# Antibody edits against a Cytophagales DUF4296 protein

The surface this antibody Fv covers is made of two helical stretches and the short loop between them, with hydrophobic side chains set among lysines and an arginine. It belongs to a DUF4296 domain-containing protein from Cytophagales, and the sequence shown may be just one domain.

Target: MKKLFLLAVSCLFFTCGSKEELPEGLLSESEMIDIMIDIRVAEGKVTHLLLKPDSAKQVFKIMEKRIFEEHDVDTVAYKSSYQYYLLHPEKASVIFSATLDSLNVMKERVTNQR

Starting design: VH: EVKLEESGGGLVQPGGSMKLSCAASGFTLDDNWMNWVRQSPEKGLEWVAEIVKNDDDVAIYYAESVKERFTILRDDSKSSVYLQMNSLRAEDTGIYYCSRAYLDLDGDVYFIIDVWGAGTTVTVSS VL: DIQMTQSPTSLSASVGETVTITCRTSENIGKVLTWYQQKQGKSPQVLVYNANRLHDGVPSRFSGSGSGTQYSLKINSLQPEDFGTYYCQHHSDYPRTFGGGTKLEIK

Predicted structure:
């Protein structure tokens, strides 16, 4: 208990100046992962419709809008956050890996319910 | 409860102009696809135009036979869609319907055309 | 433009019979196909969407099937109220082409 408390206090003092704050209006890594999962699912669903490019574009745009509404975010915030994380490859790698892992788990659940 | 009502049809001479209206009730236009479809004995059902809005983007599509003569418009504050028809020709004669399509995303993607108006008749004759 | 070819153009059948109407497309449209029924003097009414999904309130004697370039509407145990004209339409591309229709007459 003392070692755990000492570690927590040490992290507080040691990391106080190293905690990186997101620029105002950007989405967290967790929020980005959740949105990207939904976007990748939507892309897959549109691909299965076999729509021509103009029709596919309109369907996907509507699905994307509804994803952003469900997450209570706007397009500008998402795009800005995406660009921010691309400039930080270590963070981008975490987001992309977590997104892929979640999609694989979802695929496994669908398979097991069959 | 969801209803579409067309108006503005009538008799017009070749080369004339006419504006059709489609009033929606029981839903907001939002991201629904709003369409004009016409019907004549010679051509059957013929898709004319589509308008869909997503955020600030508006996508508009026309049948080649009406392109540059017809303009589809929407007014979300009045829950209405319009078809401005210019340079009318005899082959534009028919019953003009307004229809709604939407996406149902529960589980999979379903494209649903569920409501048509009763139609308004356009007659292009000398 | 995607061509939509319906067959037969007209059909006469007795109450209680099973009929099938086909729609062939000039290219693969996946499942983005809608079937309508139009009774004389009325606007078209949706029966089946996405090739095989029955619209709410449509009797279960109606069913849709098919994919790719060939689609069918089947009506089991035909009823007097089923006569009218049936249309298919795709939403795969612009223009949103309709089939030429199938007129169903009840003997």
């Amino acid at each position: 208990m003392k070692k755990l408390f000492l570690l927590a206090v040490s992290c507080l003092f040691f990391t106080c100046g190293s905690k990186e704050e997101l620029p105002e209006g950007l989405l967290s890594e967790s929020e980005m992962i959740d949105i990207m999962i939904d976007i990748r699912v939507a892309e897959g669903k549109v691909t299965h419709l076999l729509l021509k490019p103009d029709s596919a574009k309109q369907v996907f745009k509507i699905m994307e809008k509804r994803i952003f509404e469900e997450h209570d975010v706007d397009t500008v915030a998402y795009k800005s956050s995406y660009q921010y994380y691309l400039l930080h490859p270590e963070k981008a790698s975490v987001i992309f890996s977590a997104t892929l892992d979640s999609l694989n788990v979802m695929k496994e659940r669908v398979t097991n319910q069959r | 409860e969801v209803k579409l009502e067309e108006s503005g049809g009538g008799l017009v001479q070749p080369g004339g102009s006419m504006k059709l209206s489609c009033a929606a009730s029981g839903f907001t236009l939002d991201d629904n696809w709003m369409n004009w479809v016409r019907q004549s004995p010679e051509k059957g059902l013929e898709w004319v135009a589509e308008i869909v809005k997503n955020d600030d983007d508006v996508a508009i599509y026309y049948a080649e036979s009406v392109k540059e003569r017809f303009t589809i418009l929407r007014d979300d504050s009045k829950s209405s869609v319009y078809l401005q028809m210019n340079s009318l020709r005899a082959e534009d004669t028919g019953i003009y319907y307004c229809s709604r399509a939407y996406l149902d995303l529960d589980g999979d993607v379903y494209f649903i055309i569920d409501v048509w108006g009763a139609g308004t008749t356009v007659t292009v004759s000398s | 433009d995607i061509q939509m070819t319906q067959s037969p153009t007209s059909l006469s059948a007795s109450v209680g019979e099973t009929v099938t109407i086909t729609c062939r497309t000039s290219e693969n449209i996946g499942k983005v196909l809608t079937w309508y029924q139009q009774k004389q003097g009325k606007s078209p009414q949706v029966l089946v969407y996405n090739a095989n999904r029955l619209h709410d309130g449509v009797p279960s004697r109606f069913s849709g099937s098919g994919s790719g370039t060939q689609y069918s509407l089947k009506i089991n145990s035909l009823q007097p109220e089923d006569f009218g004209t049936y249309y298919c339409q795709h939403h795969s591309d612009y223009p949103r082409t309709f089939g030429g229709g199938t007129k169903l007459e009840i003997k």

All structures and changes in binding described here are computed, and none is measured. Numbering is sequential along each chain rather than following an antibody scheme. Binder residues are marked VH or VL, and unmarked residues are the target's. Each variant is made from, and compared with, the baseline: the best design so far.

## 1. VH 103, VL 91 and VL 94

Q: What follows from L to Y at VH position 103, H to N at VL 91 and Y to F at VL 94? The leucine packs against V59 and I62 and hydrogen-bonds to R66 through its backbone. The histidine grazes L51 and S55, and the tyrosine rests on D54.

A: The variant comes out far behind in the prediction and is dropped. It has no reliable modelled placement on the target, so contacts cannot reveal which edit is responsible.

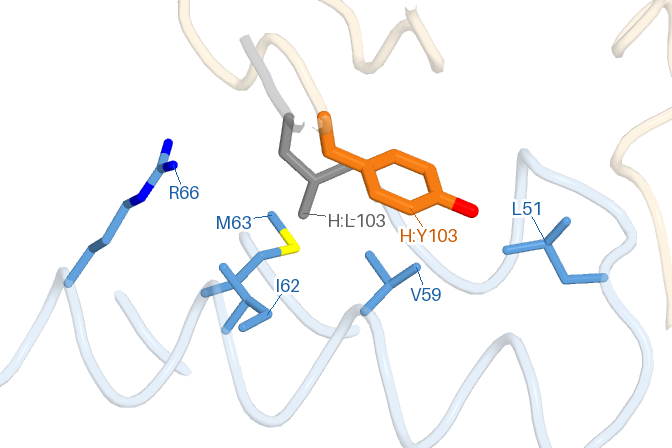
L to Y at VH 103, with the old side chain gray, the new one orange, and target L51, V59, I62, M63 and R66 blue. Only one of the repeated predictions is pictured each time, with dashes for its possible hydrogen bonds; a bond that most other predictions lack is treated as absent in the text.

## 2. VL 30 and VL 93

Q: What about G to L at VL position 30 and D to T at VL 93? The glycine brushes L49 and L50, while the aspartate lies against K52.

A: Predicted binding is far weaker, and the baseline stays. Again the modelled complex is too uncertain to explain the loss.

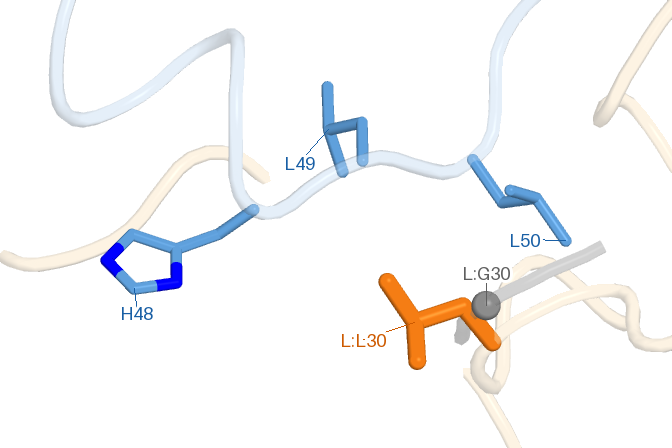
G to L at VL 30, with target H48, L49 and L50.

## 3. VH 31 and VH 54

Q: How do D to M at VH position 31 and N to V at VH 54 fare? The aspartate touches I62 and forms a salt bridge with R66. The asparagine contacts K61 and I62 and hydrogen-bonds to the K61 backbone.

A: This variant is predicted to bind more tightly and becomes the baseline. VH M31 packs against I62 and K65, VH V54 against K61 and I62, and VH D30 gains a salt bridge with K65. Nonpolar cover around I62 may outweigh the lost polar bonds, though neither edit can be credited alone.

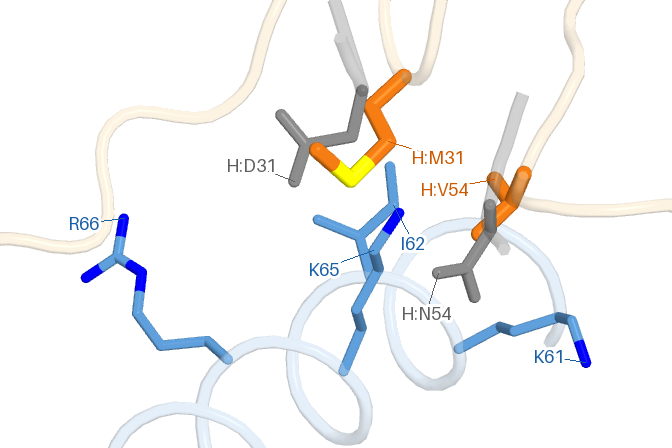
N to V at VH 54 and D to M at VH 31, with target K61, I62, K65 and R66.

## 4. VH 55 and VL 94

Q: What comes of D to N at VH position 55 and Y to F at VL 94? The aspartate pairs with K65, and the tyrosine now hydrogen-bonds to Q58.

A: Predicted affinity is about level, so neither edit is kept. VH N55 hydrogen-bonds to K65, and VL F94 packs against D54 and Q58. These contacts, with new bonds to Q58 from VH E50 and VL R96, may make up for the missing charge and hydroxyl.

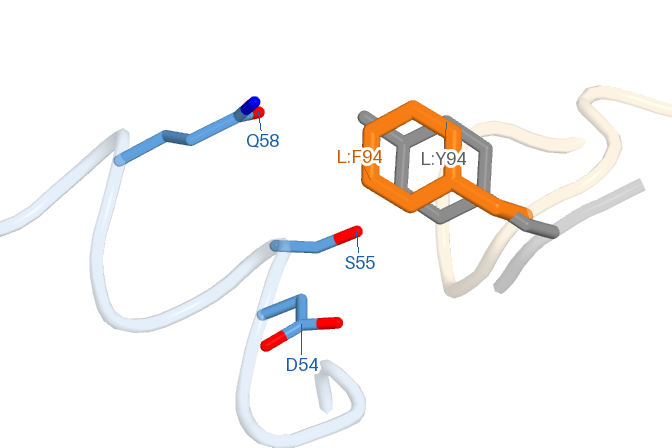
Y to F at VL 94, with target D54, S55 and Q58.

## 5. VH 103 and VL 93

Q: What happens with L to Y at VH position 103 and D to Q at VL 93? The leucine spans V59 and I62, and the aspartate touches K52.

A: The modelled interface deteriorates, and the pair is discarded. VL Q93 still touches K52, but VH Y103 keeps only V59, and VH residues 31, 33 and 52 also lose packing. The ring may fit this helix face less well than leucine does.

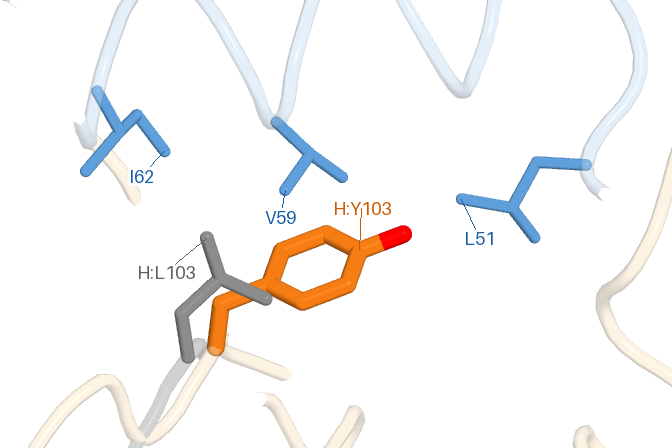
L to Y at VH 103, with target L51, V59 and I62.

## 6. VH 54 and VL 32

Q: Where do V to N at VH position 54 and V to F at VL 32 lead? The first valine covers K61 and I62, the second L49 and L51.

A: Together they are expected to reduce affinity, so both valines stay. VL F32 reaches no new partner. VH N54 regains its bond to the K61 backbone but leaves I62, and VH D30 loses its salt bridge. This fits a preference for nonpolar cover on I62, although the phenylalanine could also be at fault.

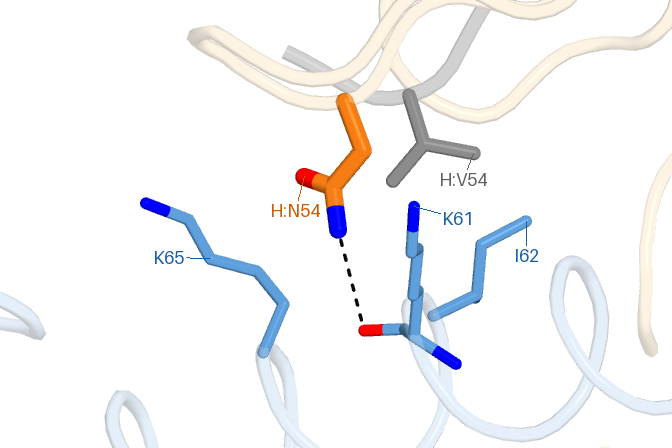
V to N at VH 54, with target K61, I62 and K65.

## 7. VH 55 and VL 30

Q: What is the effect of D to S at VH position 55 and G to M at VL 30? The aspartate bridges to K65, and the glycine only skims L49 and L50.

A: The prediction is essentially unchanged, and the baseline holds. VL M30 packs against H48, L49 and L50, but VH S55 hardly reaches K65. VH F111 picks up L51 and V59 as VL V32 loses its leucine contacts. The gains and losses plausibly cancel.

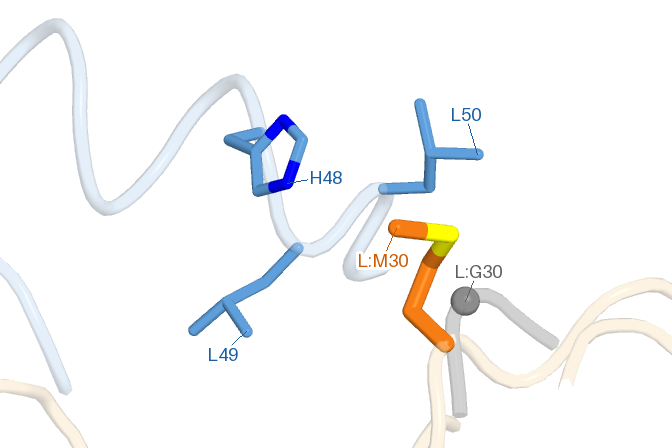
G to M at VL 30, with target H48, L49 and L50.

## 8. VH 57 and VL 30

Q: How about D to N at VH position 57 and G to R at VL 30? The aspartate forms a salt bridge with K61, and the glycine sits lightly by L49 and L50.

A: The variant is predicted to bind more weakly and is set aside. VH N57 makes no lasting contact, VL R30 packs only on L50, and VL V32 loses L49 and L51. Removing an acid and adding a base probably suits this lysine-rich surface poorly.

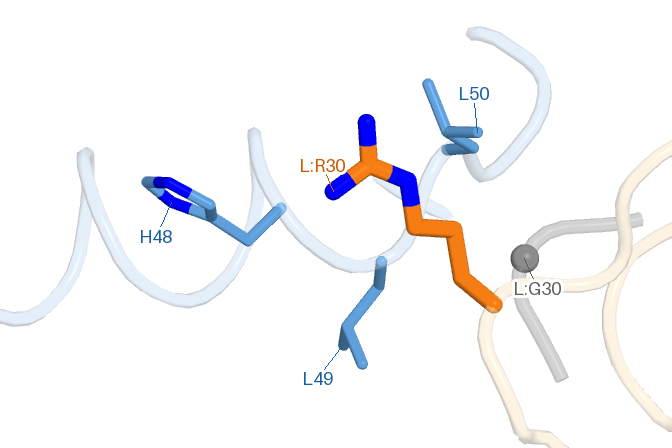
G to R at VL 30, with target H48, L49 and L50.

## 9. VH 105 and VL 30

Q: What results from L to W at VH position 105 and G to W at VL 30? The leucine lies against M63 and R66, and the glycine just meets L49 and L50.

A: The pair comes out behind in the prediction and is not kept. VH W105 touches the same residues as leucine. VL W30 packs on L50 and bonds to its backbone, while VL V32 loses L49 and L51. The added bulk may displace existing packing.

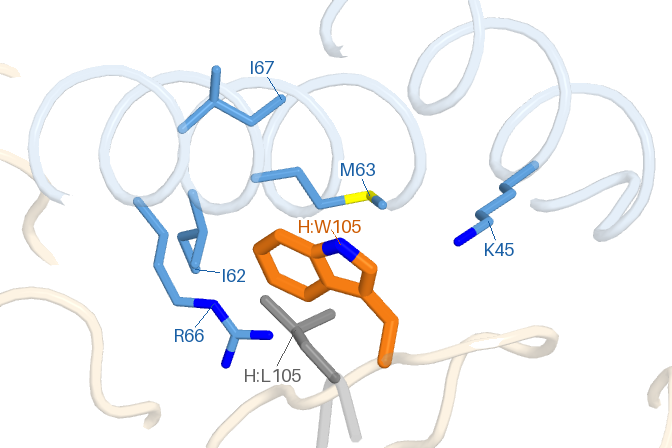
L to W at VH 105, with target K45, I62, M63, R66 and I67.

## 10. VH 58, VH 109 and VL 92

Q: What do V to E at VH position 58, V to I at VH 109 and S to F at VL 92 do? VH V58 has no steady partner, and VH V109 touches K45, L49 and M63. The serine hydrogen-bonds to the L50 and K52 backbones.

A: Modelled binding stays about the same, as does the baseline. VH E58 makes no steady contact, VH I109 adds V46 and V59, and VL F92 packs along L50, L51 and K52. Lost hydrogen bonds and lost VL V32 contacts may offset the extra packing.

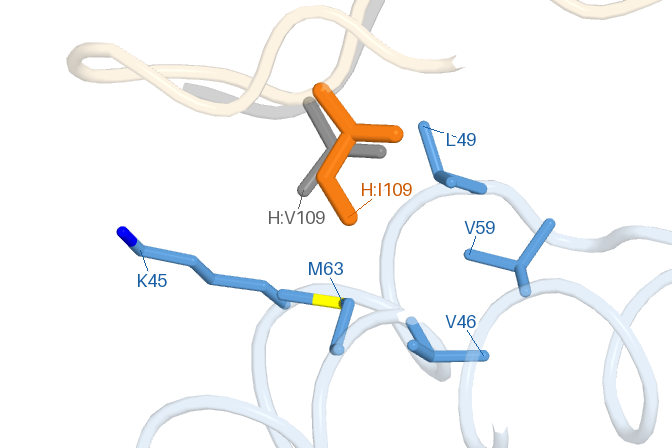
V to I at VH 109, with target K45, V46, L49, V59 and M63.

## 11. VH 103 and VL 96

Q: How does the design respond to L to S at VH position 103 and R to K at VL 96? The leucine covers V59 and I62, and the arginine hydrogen-bonds to S55.

A: Weaker binding is predicted, and neither edit is retained. VH S103 offers only a backbone bond to R66, and VL K96 has no consistent partner. Serine is probably too small and polar for the hydrophobic patch, though the lost S55 bond may also count.

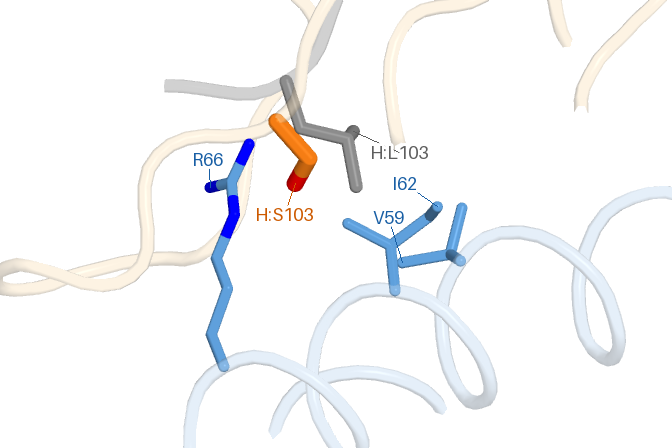
L to S at VH 103, with target V59, I62 and R66.

## 12. VH 52, VL 91 and VL 92

Q: What follows from V to I at VH position 52, H to F at VL 91 and S to F at VL 92? The valine touches Q58, the histidine grazes L51 and S55, and the serine bonds to the loop backbone.

A: The modelled interface improves, and all three edits enter the baseline. VH I52 keeps Q58, VL F92 covers L50 and L51, and VH F111 gains L51 and V59, though VL V32 loses its contacts. VL F91 has no steady target contact, so any effect is probably indirect. Since VL F92 also appears in the level variant 10, the gain may depend on the combination.

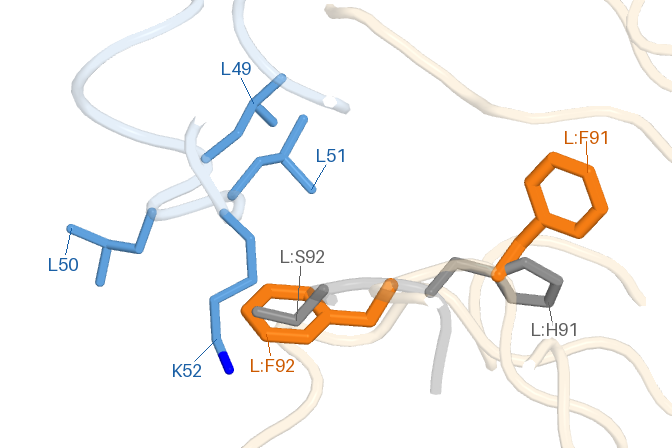
S to F at VL 92 and H to F at VL 91, with target L49, L50, L51 and K52.

## 13. VH 111 and VL 93

Q: What happens with F to W at VH position 111 and D to Q at VL 93? The phenylalanine packs against L51 and V59, and the aspartate now forms a salt bridge with K52.

A: These edits are expected to enhance affinity, and both are carried forward. VH W111 adds L49 to its contacts. VL Q93 still touches K52, but that lysine loses its salt bridges from VL positions 93 and 27. The larger ring may fill the hydrophobic patch well enough to compensate, though it is never tested alone.

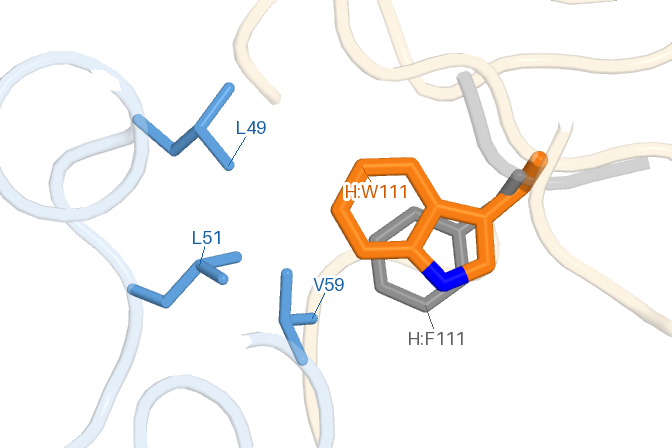
F to W at VH 111, with target L49, L51 and V59.

## 14. VH 52, VH 105 and VL 92

Q: How do I to L at VH position 52, L to Y at VH 105 and F to R at VL 92 fare? The old residues touch Q58, the M63 and R66 pair, and the L50 and L51 pair, respectively.

A: The variant falls behind in the prediction and is dropped. VH L52 adds I62, but VH Y105 loses M63 and VH W111 loses L49. VL R92 bonds to the loop backbone yet puts a positive charge beside K52. Repulsion and thinner hydrophobic packing are both plausible causes.

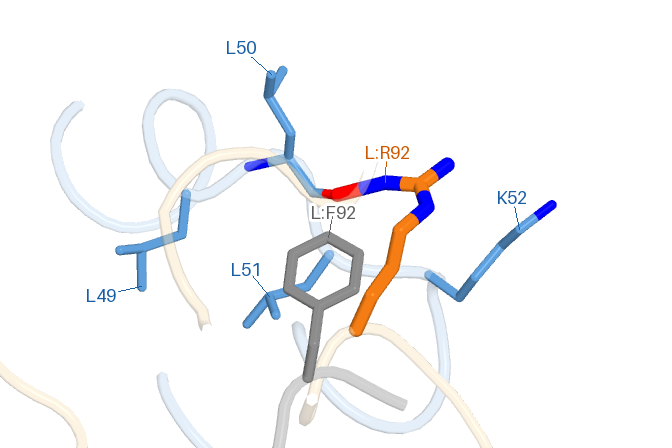
F to R at VL 92, with target L49, L50, L51 and K52.

## 15. VH 105 and VL 94

Q: What comes of L to M at VH position 105 and Y to G at VL 94? The leucine rests on M63 and R66, and the tyrosine hydrogen-bonds to Q58.

A: The modelled interface deteriorates sharply, so the baseline stands. VH M105 keeps both contacts, whereas VL G94 has no steady partner and VH Y61 loses its hold on D54. Phenylalanine at VL 94 appears tolerated in variant 4, so losing the ring is the likelier cause.

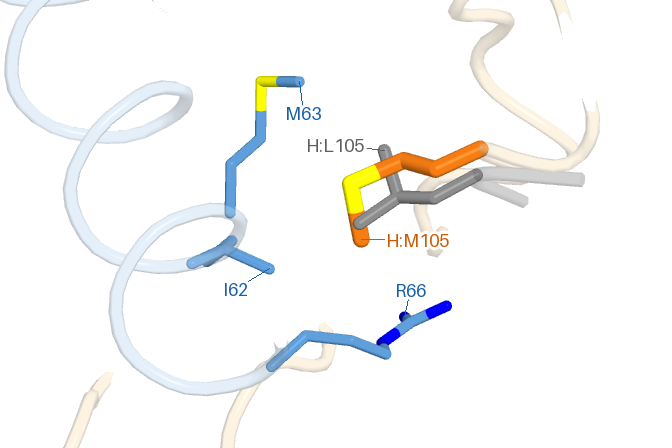
L to M at VH 105, with target I62, M63 and R66.

## The final design and what the target wants

The best design is variant 13, which combines the edits of variants 3, 12 and 13. It is predicted to bind far more tightly than the start, with a confidently modelled interface.

Final design: VH: EVKLEESGGGLVQPGGSMKLSCAASGFTLDMNWMNWVRQSPEKGLEWVAEIIKVDDDVAIYYAESVKERFTILRDDSKSSVYLQMNSLRAEDTGIYYCSRAYLDLDGDVYWIIDVWGAGTTVTVSS VL: DIQMTQSPTSLSASVGETVTITCRTSENIGKVLTWYQQKQGKSPQVLVYNANRLHDGVPSRFSGSGSGTQYSLKINSLQPEDFGTYYCQHFFQYPRTFGGGTKLEIK

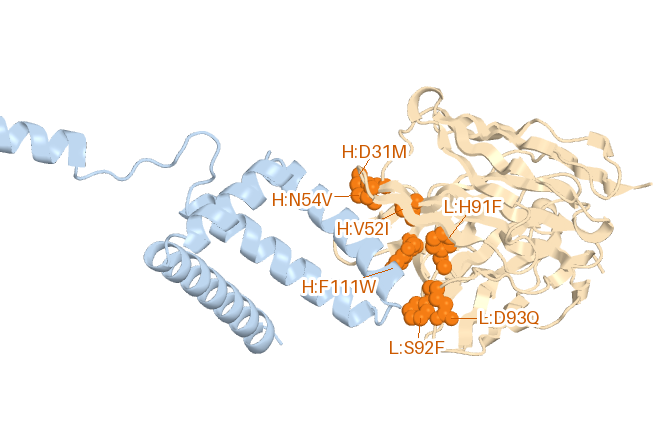
The whole final complex, with the target pale blue, the binder pale orange and side chains that differ from the start as orange spheres.

Because edits come in groups, preferences at single positions are inferences. The predictions favor nonpolar cover on two patches. Around L49, L50, L51 and V59, that means aromatic rings at VH 111 and VL 92, supported by a branched side chain at VH 109. Around I62 and M63, it means methionine at VH 31, valine at VH 54 and leucines at VH 103 and 105.

At the polar edge, the favored design keeps acids at VH 30 and 57 facing K65 and K61, while the one at VH 55 seems more replaceable. Q58 is held by VH W33, VH I52, VH Y61 and VL Y94, where the ring seems to matter more than the hydroxyl.

The predictions argue against tyrosine or serine at VH 103, large rings at VH 105, glycine at VL 94, and arginine at VL 30 or 92. No variant that enlarges the glycine at VL 30 comes out ahead.